The target is a Zn-binding Pro-Ala-Ala-Arg (PAAR) domain-containing protein from Pseudomonadota.

Target sequence: MSKPLIIVGDSHSHGGNVLNSSADMDIGGKLVACEGDEALCHVHGLTKIGAATSNITCGGRRVACDGDRLACGAVLKASQDAVDCF

Starting antibody Fv, numbered sequentially along each chain: VH: EVQLVQSGAEVKKPGASVKVSCKASGYTFTYRAIHWVRQAPGQGLEWIGGILALGDVAKYRQKFQGRVTMTADTSTSTVYMELSSLRSEDTAVYYCARLRMRPPYGYSGENEEVWGQGTLVTVSS VL: DVQVTQSPSSLSASVGDRVTITCRSSQSLEYGDYGEGLSWYLHKPGKAPQLLIYEGSNRASGVPDRFSGSGSGTDFTLTISSLQPEDFATYYCMQDYELPLTFGQGTKVEIK

This is the structural model for those sequences.
Amino acid sequence: MSKPLIIVGDSHSHGGNVLNSSADMDIGGKLVACEGDEALCHVHGLTKIGAATSNITCGGRRVACDGDRLACGAVLKASQDAVDCF
Amino acid sequence: EVQLVQSGAEVKKPGASVKVSCKASGYTFTYRAIHWVRQAPGQGLEWIGGILALGDVAKYRQKFQGRVTMTADTSTSTVYMELSSLRSEDTAVYYCARLRMRPPYGYSGENEEVWGQGTLVTVSS
Amino acid sequence: DVQVTQSPSSLSASVGDRVTITCRSSQSLEYGDYGEGLSWYLHKPGKAPQLLIYEGSNRASGVPDRFSGSGSGTDFTLTISSLQPEDFATYYCMQDYELPLTFGQGTKVEIK
Repeated sequence: MSKPLIIVGDSHSHGGNVLNSSADMDIGGKLVACEGDEALCHVHGLTKIGAATSNITCGGRRVACDGDRLACGAVLKASQDAVDCF
Repeated sequence: EVQLVQSGAEVKKPGASVKVSCKASGYTFTYRAIHWVRQAPGQGLEWIGGILALGDVAKYRQKFQGRVTMTADTSTSTVYMELSSLRSEDTAVYYCARLRMRPPYGYSGENEEVWGQGTLVTVSS
Repeated sequence: DVQVTQSPSSLSASVGDRVTITCRSSQSLEYGDYGEGLSWYLHKPGKAPQLLIYEGSNRASGVPDRFSGSGSGTDFTLTISSLQPEDFATYYCMQDYELPLTFGQGTKVEIK
């Protein structure tokens, strides 16, 4: 089952959001988020997207999908449903 | 070595305010959230709120909203918790804590959970 | 908000006994392969709370093997396999699945 891609600004279960990405691909003016990209966690602090589960890469790093995790354990939540991981 | 050192005990009258400090050392202060937890006599542990200097984020438990303010001073690596309109029920030991996190930036030992020593706040007439 | 409820509220036991404390959450705390958003703490008067178990079942550094955590979803258990004199304390579960962070009401373990 495919899942939506994560973009900069998307939230997660601990509160906070993906901060930035070095990817050069965007959806609606927001950069696609990949493993290793920084995120803010209101419970823990500055963290990163952990191992992503998609088969898509951008700039050599896997693209994150809805349900992928931050290093702190939080579950990412996609805000868009137009583009999916597969 | 990571440490959280809190200010000393306080005695206050009902209606006053108290401001407890928590000085952090041994890690990058702005990158980690600090939480405040209290225990009143005969009661359990209660989360009050948390603050993250990065992004100027403070979150409070609803019952304290409007009475609690958390601030951070990055030049001294210190967080403050101020509780206003004190009542006798606010008598408690107040703790600051940095919760355990999986290490995105280093060795796992750097991300261990750390608690301050506690600050007794007594509210009495 | 996520609520967690402990049972029992207190118990008495002898040194060497096996002690079991349960914690029930108002919603699932499951993180898939990442474990559970549930921790266990030991708290003694005059001391800061001490983390015993994180992510449902992982022992924190320096915590003796006699402490173990188990369970998933909404039901969690802390087990002390052989109670020692230093284990009399109040034990708390806490969920960190989402804000606000919430603690169970505590379980006071008294040694006979």

All structures and binding outcomes here are computer predictions, not measurements.

## Step 1: light-chain Y97→H

Y97 in CDR-L3 only grazes target S13 and H14. Compared with the template (the best design so far, here the starting one), Y97→H produces equivalent predicted binding. Histidine stays just as peripheral, which probably explains the tie. Only improvements are carried forward, so tyrosine stays.

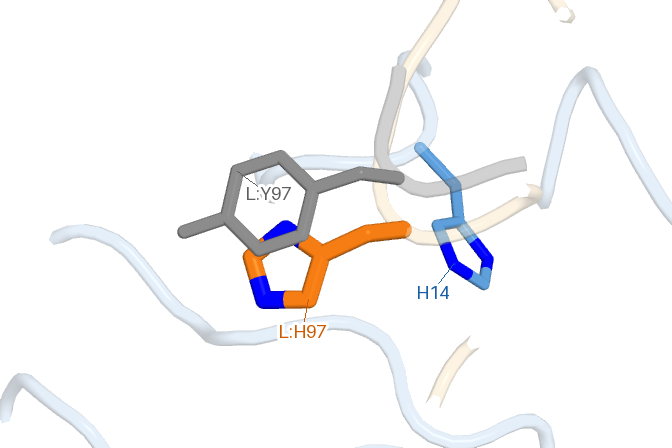
Light-chain Y97→H near target H14, with the old side chain gray, the new one orange and target residues blue. These views use one predicted model apiece and draw its polar contacts as dashes; the description keeps to bonds found in a majority of the models.

## Step 2: heavy-chain P104→Q

P104 in CDR-H3 rests against target T47, K48 and A71. P104→Q is predicted to be on par with the template. Glutamine hydrogen-bonds to target T47 and the backbone of L46 and K48. Those bonds may only repay the cost of desolvating an amide and losing proline's rigidity.

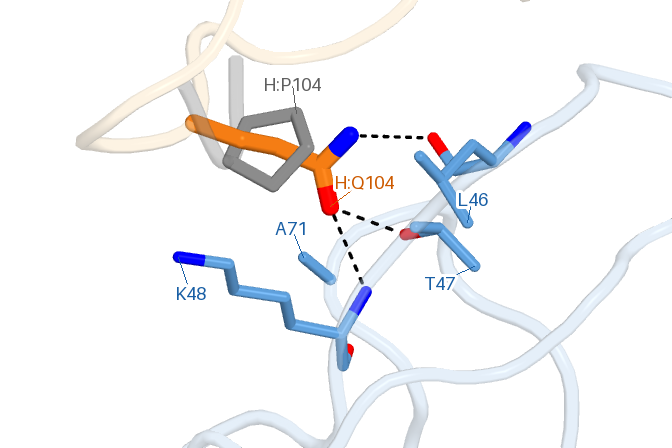
Heavy-chain P104→Q with target L46, T47, K48 and A71.

## Step 3: light-chain Y34→I

Y34 in CDR-L1 lies against target R69 and G73. With Y34→I, binding holds steady, per the model. Isoleucine keeps only the R69 contact, suggesting that the aromatic ring is dispensable.

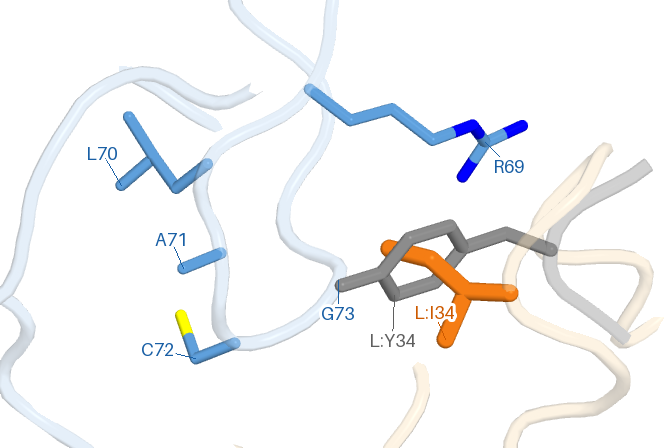
Light-chain Y34→I beside target R69 through G73.

## Step 4: light-chain Y97→E

This change puts an acid where tyrosine skims target S13 and H14. Against the template, it produces equivalent modelled binding. E97 hydrogen-bonds to target H14, but through its own backbone, so the carboxylate seems to add little.

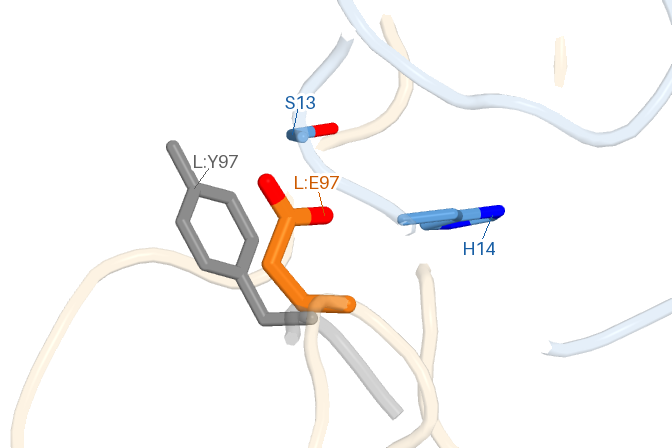
Light-chain Y97→E with target S13 and H14.

## Step 5: light-chain Y31→E

Y31 in CDR-L1 hydrogen-bonds to target H14, bonds through its backbone to R69, and leans on R69 and V75. Y31→E gives a better predicted binder and becomes the template.

Glutamate keeps both hydrogen bonds and now packs against target G73 instead. Elsewhere, light-chain L99 reaches target H42, while heavy-chain R102 leaves target A71. A plausible reason for the gain is that a negative charge suits the neighborhood of H14 and the positive R69, although no salt bridge appears.

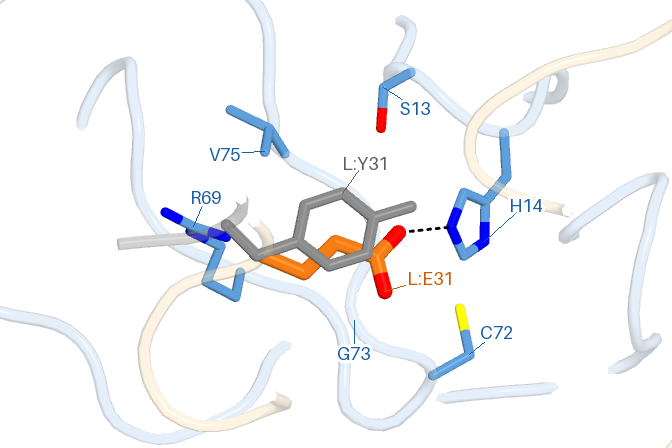
Light-chain Y31→E with target H14, R69, G73 and V75.

## Step 6: heavy-chain G55→R

G55 in CDR-H2 hardly reaches target L40. With G55→R, modelled binding is essentially unchanged. Arginine does settle against L40, but that contact may be too modest to pay for ordering a long, flexible side chain.

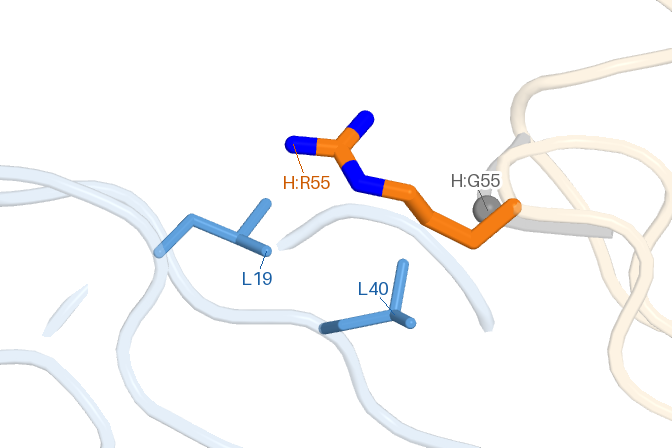
Heavy-chain G55→R with target L19 and L40.

## Step 7: heavy-chain H35→Y

H35 in CDR-H1 touches target V43 and hydrogen-bonds to its backbone. Compared with the template, H35→Y produces far looser predicted binding. The antibody docks differently, with Y35 against target F86. The larger ring probably cannot fit the original site while preserving histidine's bond.

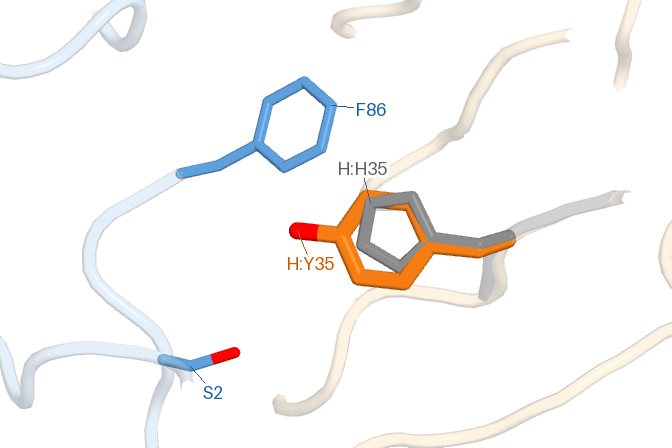
Heavy-chain H35→Y with target S2 and F86, the old binder superimposed on the new pose.

## Step 8: heavy-chain M101→H

M101 in CDR-H3 sits against target H44 and C72. M101→H is expected to bind on par with the template. Histidine keeps both contacts and hydrogen-bonds to the target L46 backbone. Contacts also shift elsewhere: light-chain D96 gains a bond to target H44, while light-chain L99 loses target H42. Gains and losses may cancel.

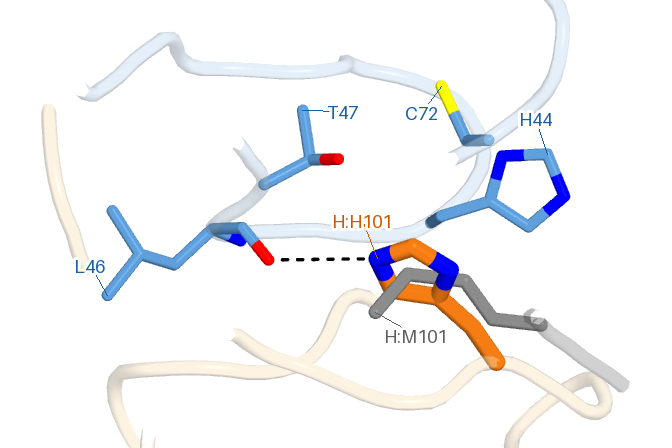
Heavy-chain M101→H with target H44, L46, T47 and C72.

## Step 9: heavy-chain A33→H

A33 in CDR-H1 nestles against target H44, and their backbones share a hydrogen bond. With A33→H, binding drops sharply, per the model. No reliable docking arrangement emerges, so there are no new contacts to interpret. My guess is that the ring crowds a spot where the backbones must approach closely.

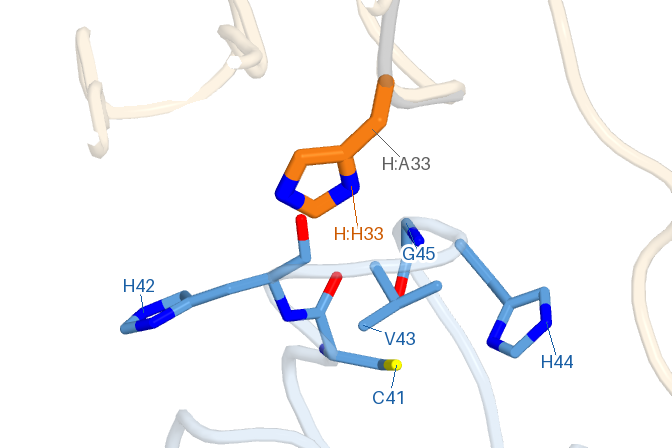
Heavy-chain A33→H overlaid on the earlier design's pose, beside target C41 through G45.

## Step 10: heavy-chain Y31→D

This Y31, in CDR-H1, contacts target L46 and pairs with it backbone to backbone. Y31→D is predicted to bind better than the template and is carried forward.

Aspartate keeps the same interactions, so the contacts don't explain the gain. The bulky tyrosine may simply be a liability where the backbone does much of the work.

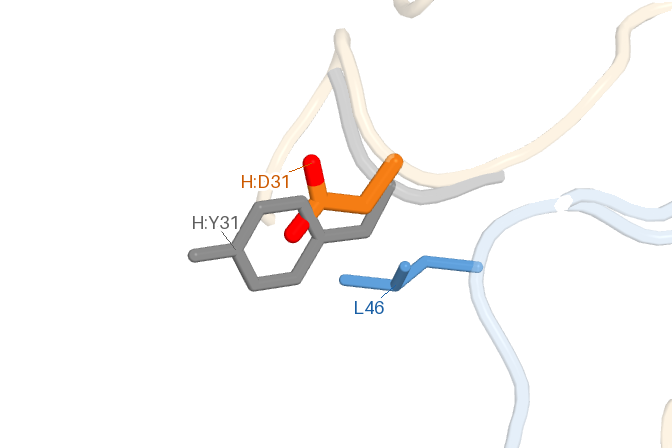
Heavy-chain Y31→D with target L46.

## Step 11: heavy-chain G55→D

G55 still makes only glancing contact with target L40. G55→D is a better binder by prediction and becomes the new template.

Aspartate packs against L40 and hydrogen-bonds to target H42, which heavy-chain L52 now touches too. Heavy-chain A33 and light-chain Y97 lose their packing against target H44 and S13, respectively. Since arginine also reaches L40 without benefit, the short polar link to H42 is the likelier source of the gain.

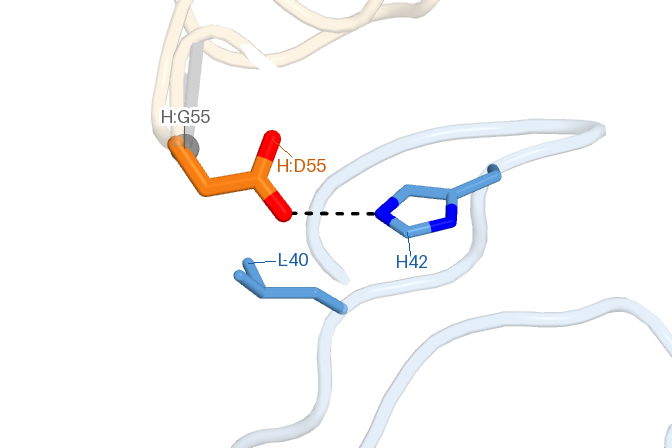
Heavy-chain G55→D with target L40 and H42.

## Step 12: heavy-chain A33→V

In this template, A33 makes just its backbone bond with target H44. With A33→V, computed binding holds steady. Valine keeps the bond and touches target H42, V43 and H44. Apparently there is room for a small branched side chain, but little reward for filling it.

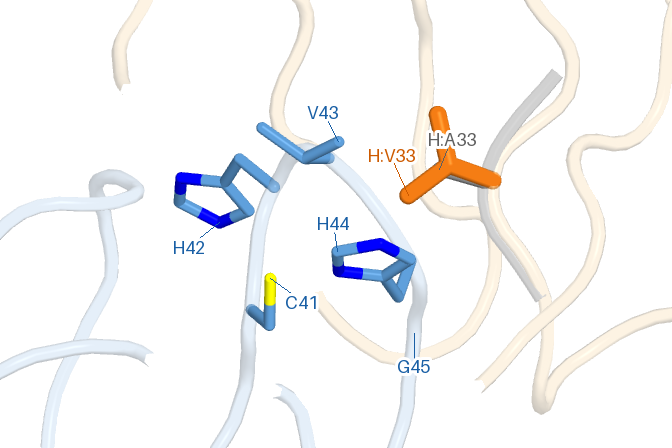
Heavy-chain A33→V beside target C41 through G45.

## Step 13: heavy-chain L52→F

L52 in CDR-H2 covers target L40, H42 and G45. L52→F produces predicted binding equivalent to the template's. Phenylalanine additionally reaches target L46, but heavy-chain D31 stops packing there and heavy-chain K59 leaves target H42. The ring seems mostly to redistribute contact.

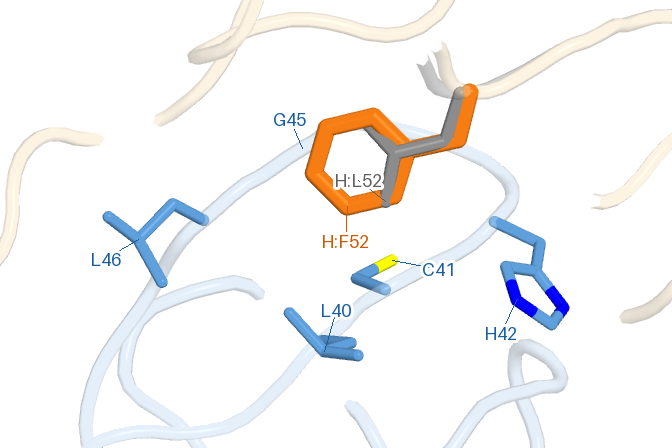
Heavy-chain L52→F with target L40, H42, G45 and L46.

## Step 14: heavy-chain V57→H

V57 in CDR-H2 touches target H42. The model puts V57→H level with the template. Histidine retains the contact and adds a hydrogen bond to H42, while heavy-chain K59 loses its hold on that residue, possibly offsetting the benefit.

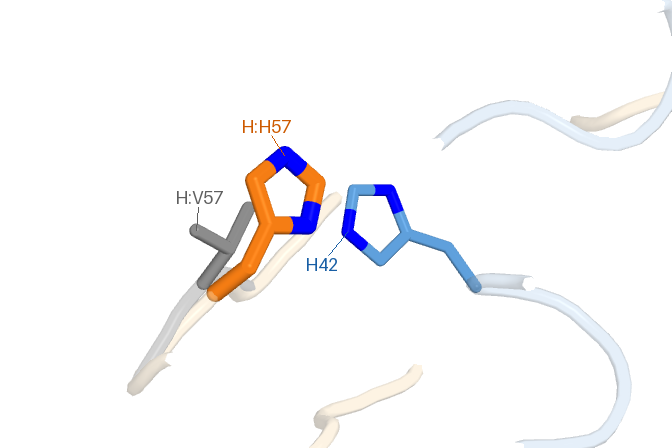
Heavy-chain V57→H with target H42.

## Step 15: heavy-chain D31→H

D31 holds target L46 through packing and a backbone bond. With D31→H, binding stays level, per the model. Both interactions survive, and heavy-chain M101 and Y105 pick up target T47 and K48, respectively. The tie argues against negative charge being essential here.

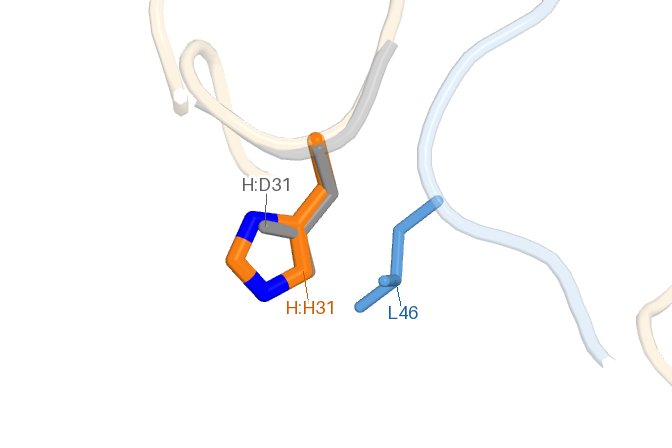
Heavy-chain D31→H with target L46.

## Step 16: heavy-chain H35→T

This change shortens the side chain that contacts target V43 and bonds to its backbone. Compared with the template, it produces looser predicted binding. Threonine scarcely reaches V43 and the bond disappears; extra packing by heavy-chain A33 evidently fails to compensate. Together with the tyrosine result, this suggests that histidine's reach and bonding geometry both matter.

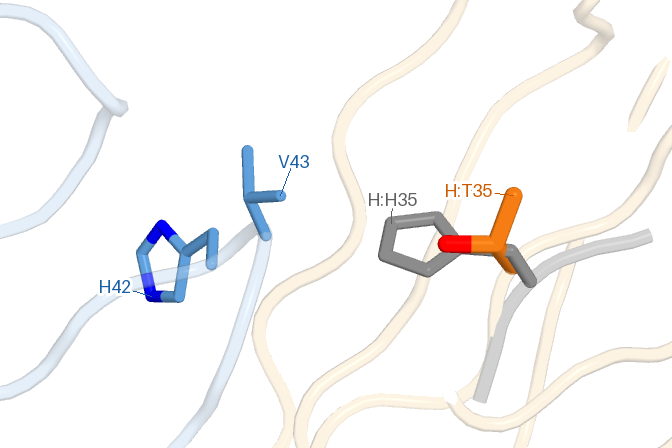
Heavy-chain H35→T with target H42 and V43.

## Step 17: light-chain E30→Q

E30 in CDR-L1 just brushes target R69. E30→Q is predicted to match the template. Glutamine is equally marginal, so this charge seems to contribute little despite the nearby arginine.

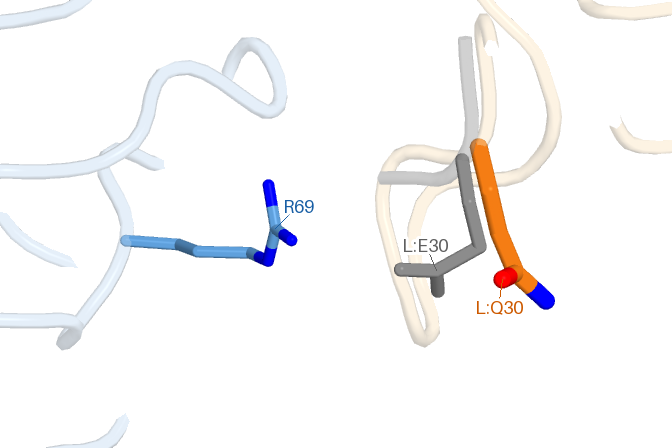
Light-chain E30→Q with target R69.

## Step 18: heavy-chain D31→L

Here a hydrophobic residue replaces the aspartate paired with target L46. Modelled binding holds steady. Leucine preserves the packing and backbone bond, though light-chain E31 loses its backbone bond to target R69. With aspartate, histidine and leucine comparable, the gain in step 10 probably owes more to removing tyrosine than to adding an acid.

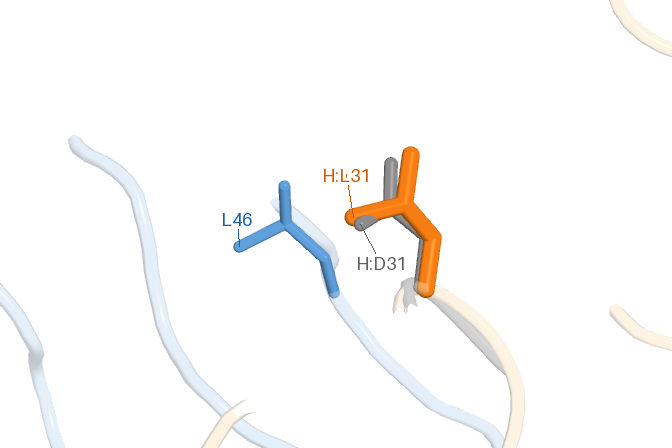
Heavy-chain D31→L with target L46.

## The resulting design

The best design combines light-chain Y31→E with heavy-chain Y31→D and G55→D. It is predicted to bind far better than the start, with a confidently modelled interface.

Final sequence: VH: EVQLVQSGAEVKKPGASVKVSCKASGYTFTDRAIHWVRQAPGQGLEWIGGILALDDVAKYRQKFQGRVTMTADTSTSTVYMELSSLRSEDTAVYYCARLRMRPPYGYSGENEEVWGQGTLVTVSS VL: DVQVTQSPSSLSASVGDRVTITCRSSQSLEEGDYGEGLSWYLHKPGKAPQLLIYEGSNRASGVPDRFSGSGSGTDFTLTISSLQPEDFATYYCMQDYELPLTFGQGTKVEIK

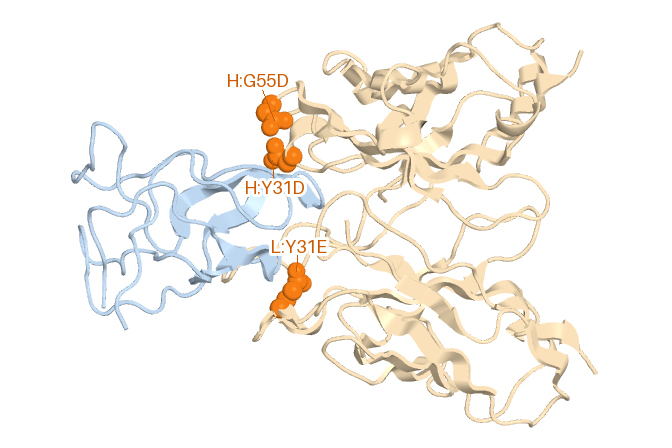
The final complex, target pale blue and binder pale orange, with side chains that differ from the start as orange spheres.

The predictions favor a binder that grips the backbone of target V43, H44 and L46 through heavy-chain positions 31, 32, 33 and 35. On that chain, they favor histidine at 35, a small residue such as alanine or valine at 33, and aspartate, histidine or leucine at 31. Around this core, heavy-chain L52 and L54 cover target L40, while light-chain L99 and L101 cover target V43.

Acids are favored where they can hydrogen-bond to target histidines: light-chain E31 to H14, and heavy-chain D55 to H42. Extra contacts alone often leave predicted binding unchanged. The main things to avoid are a bulky ring at heavy-chain 33 and replacements for heavy-chain H35 that give up its bond to the target backbone.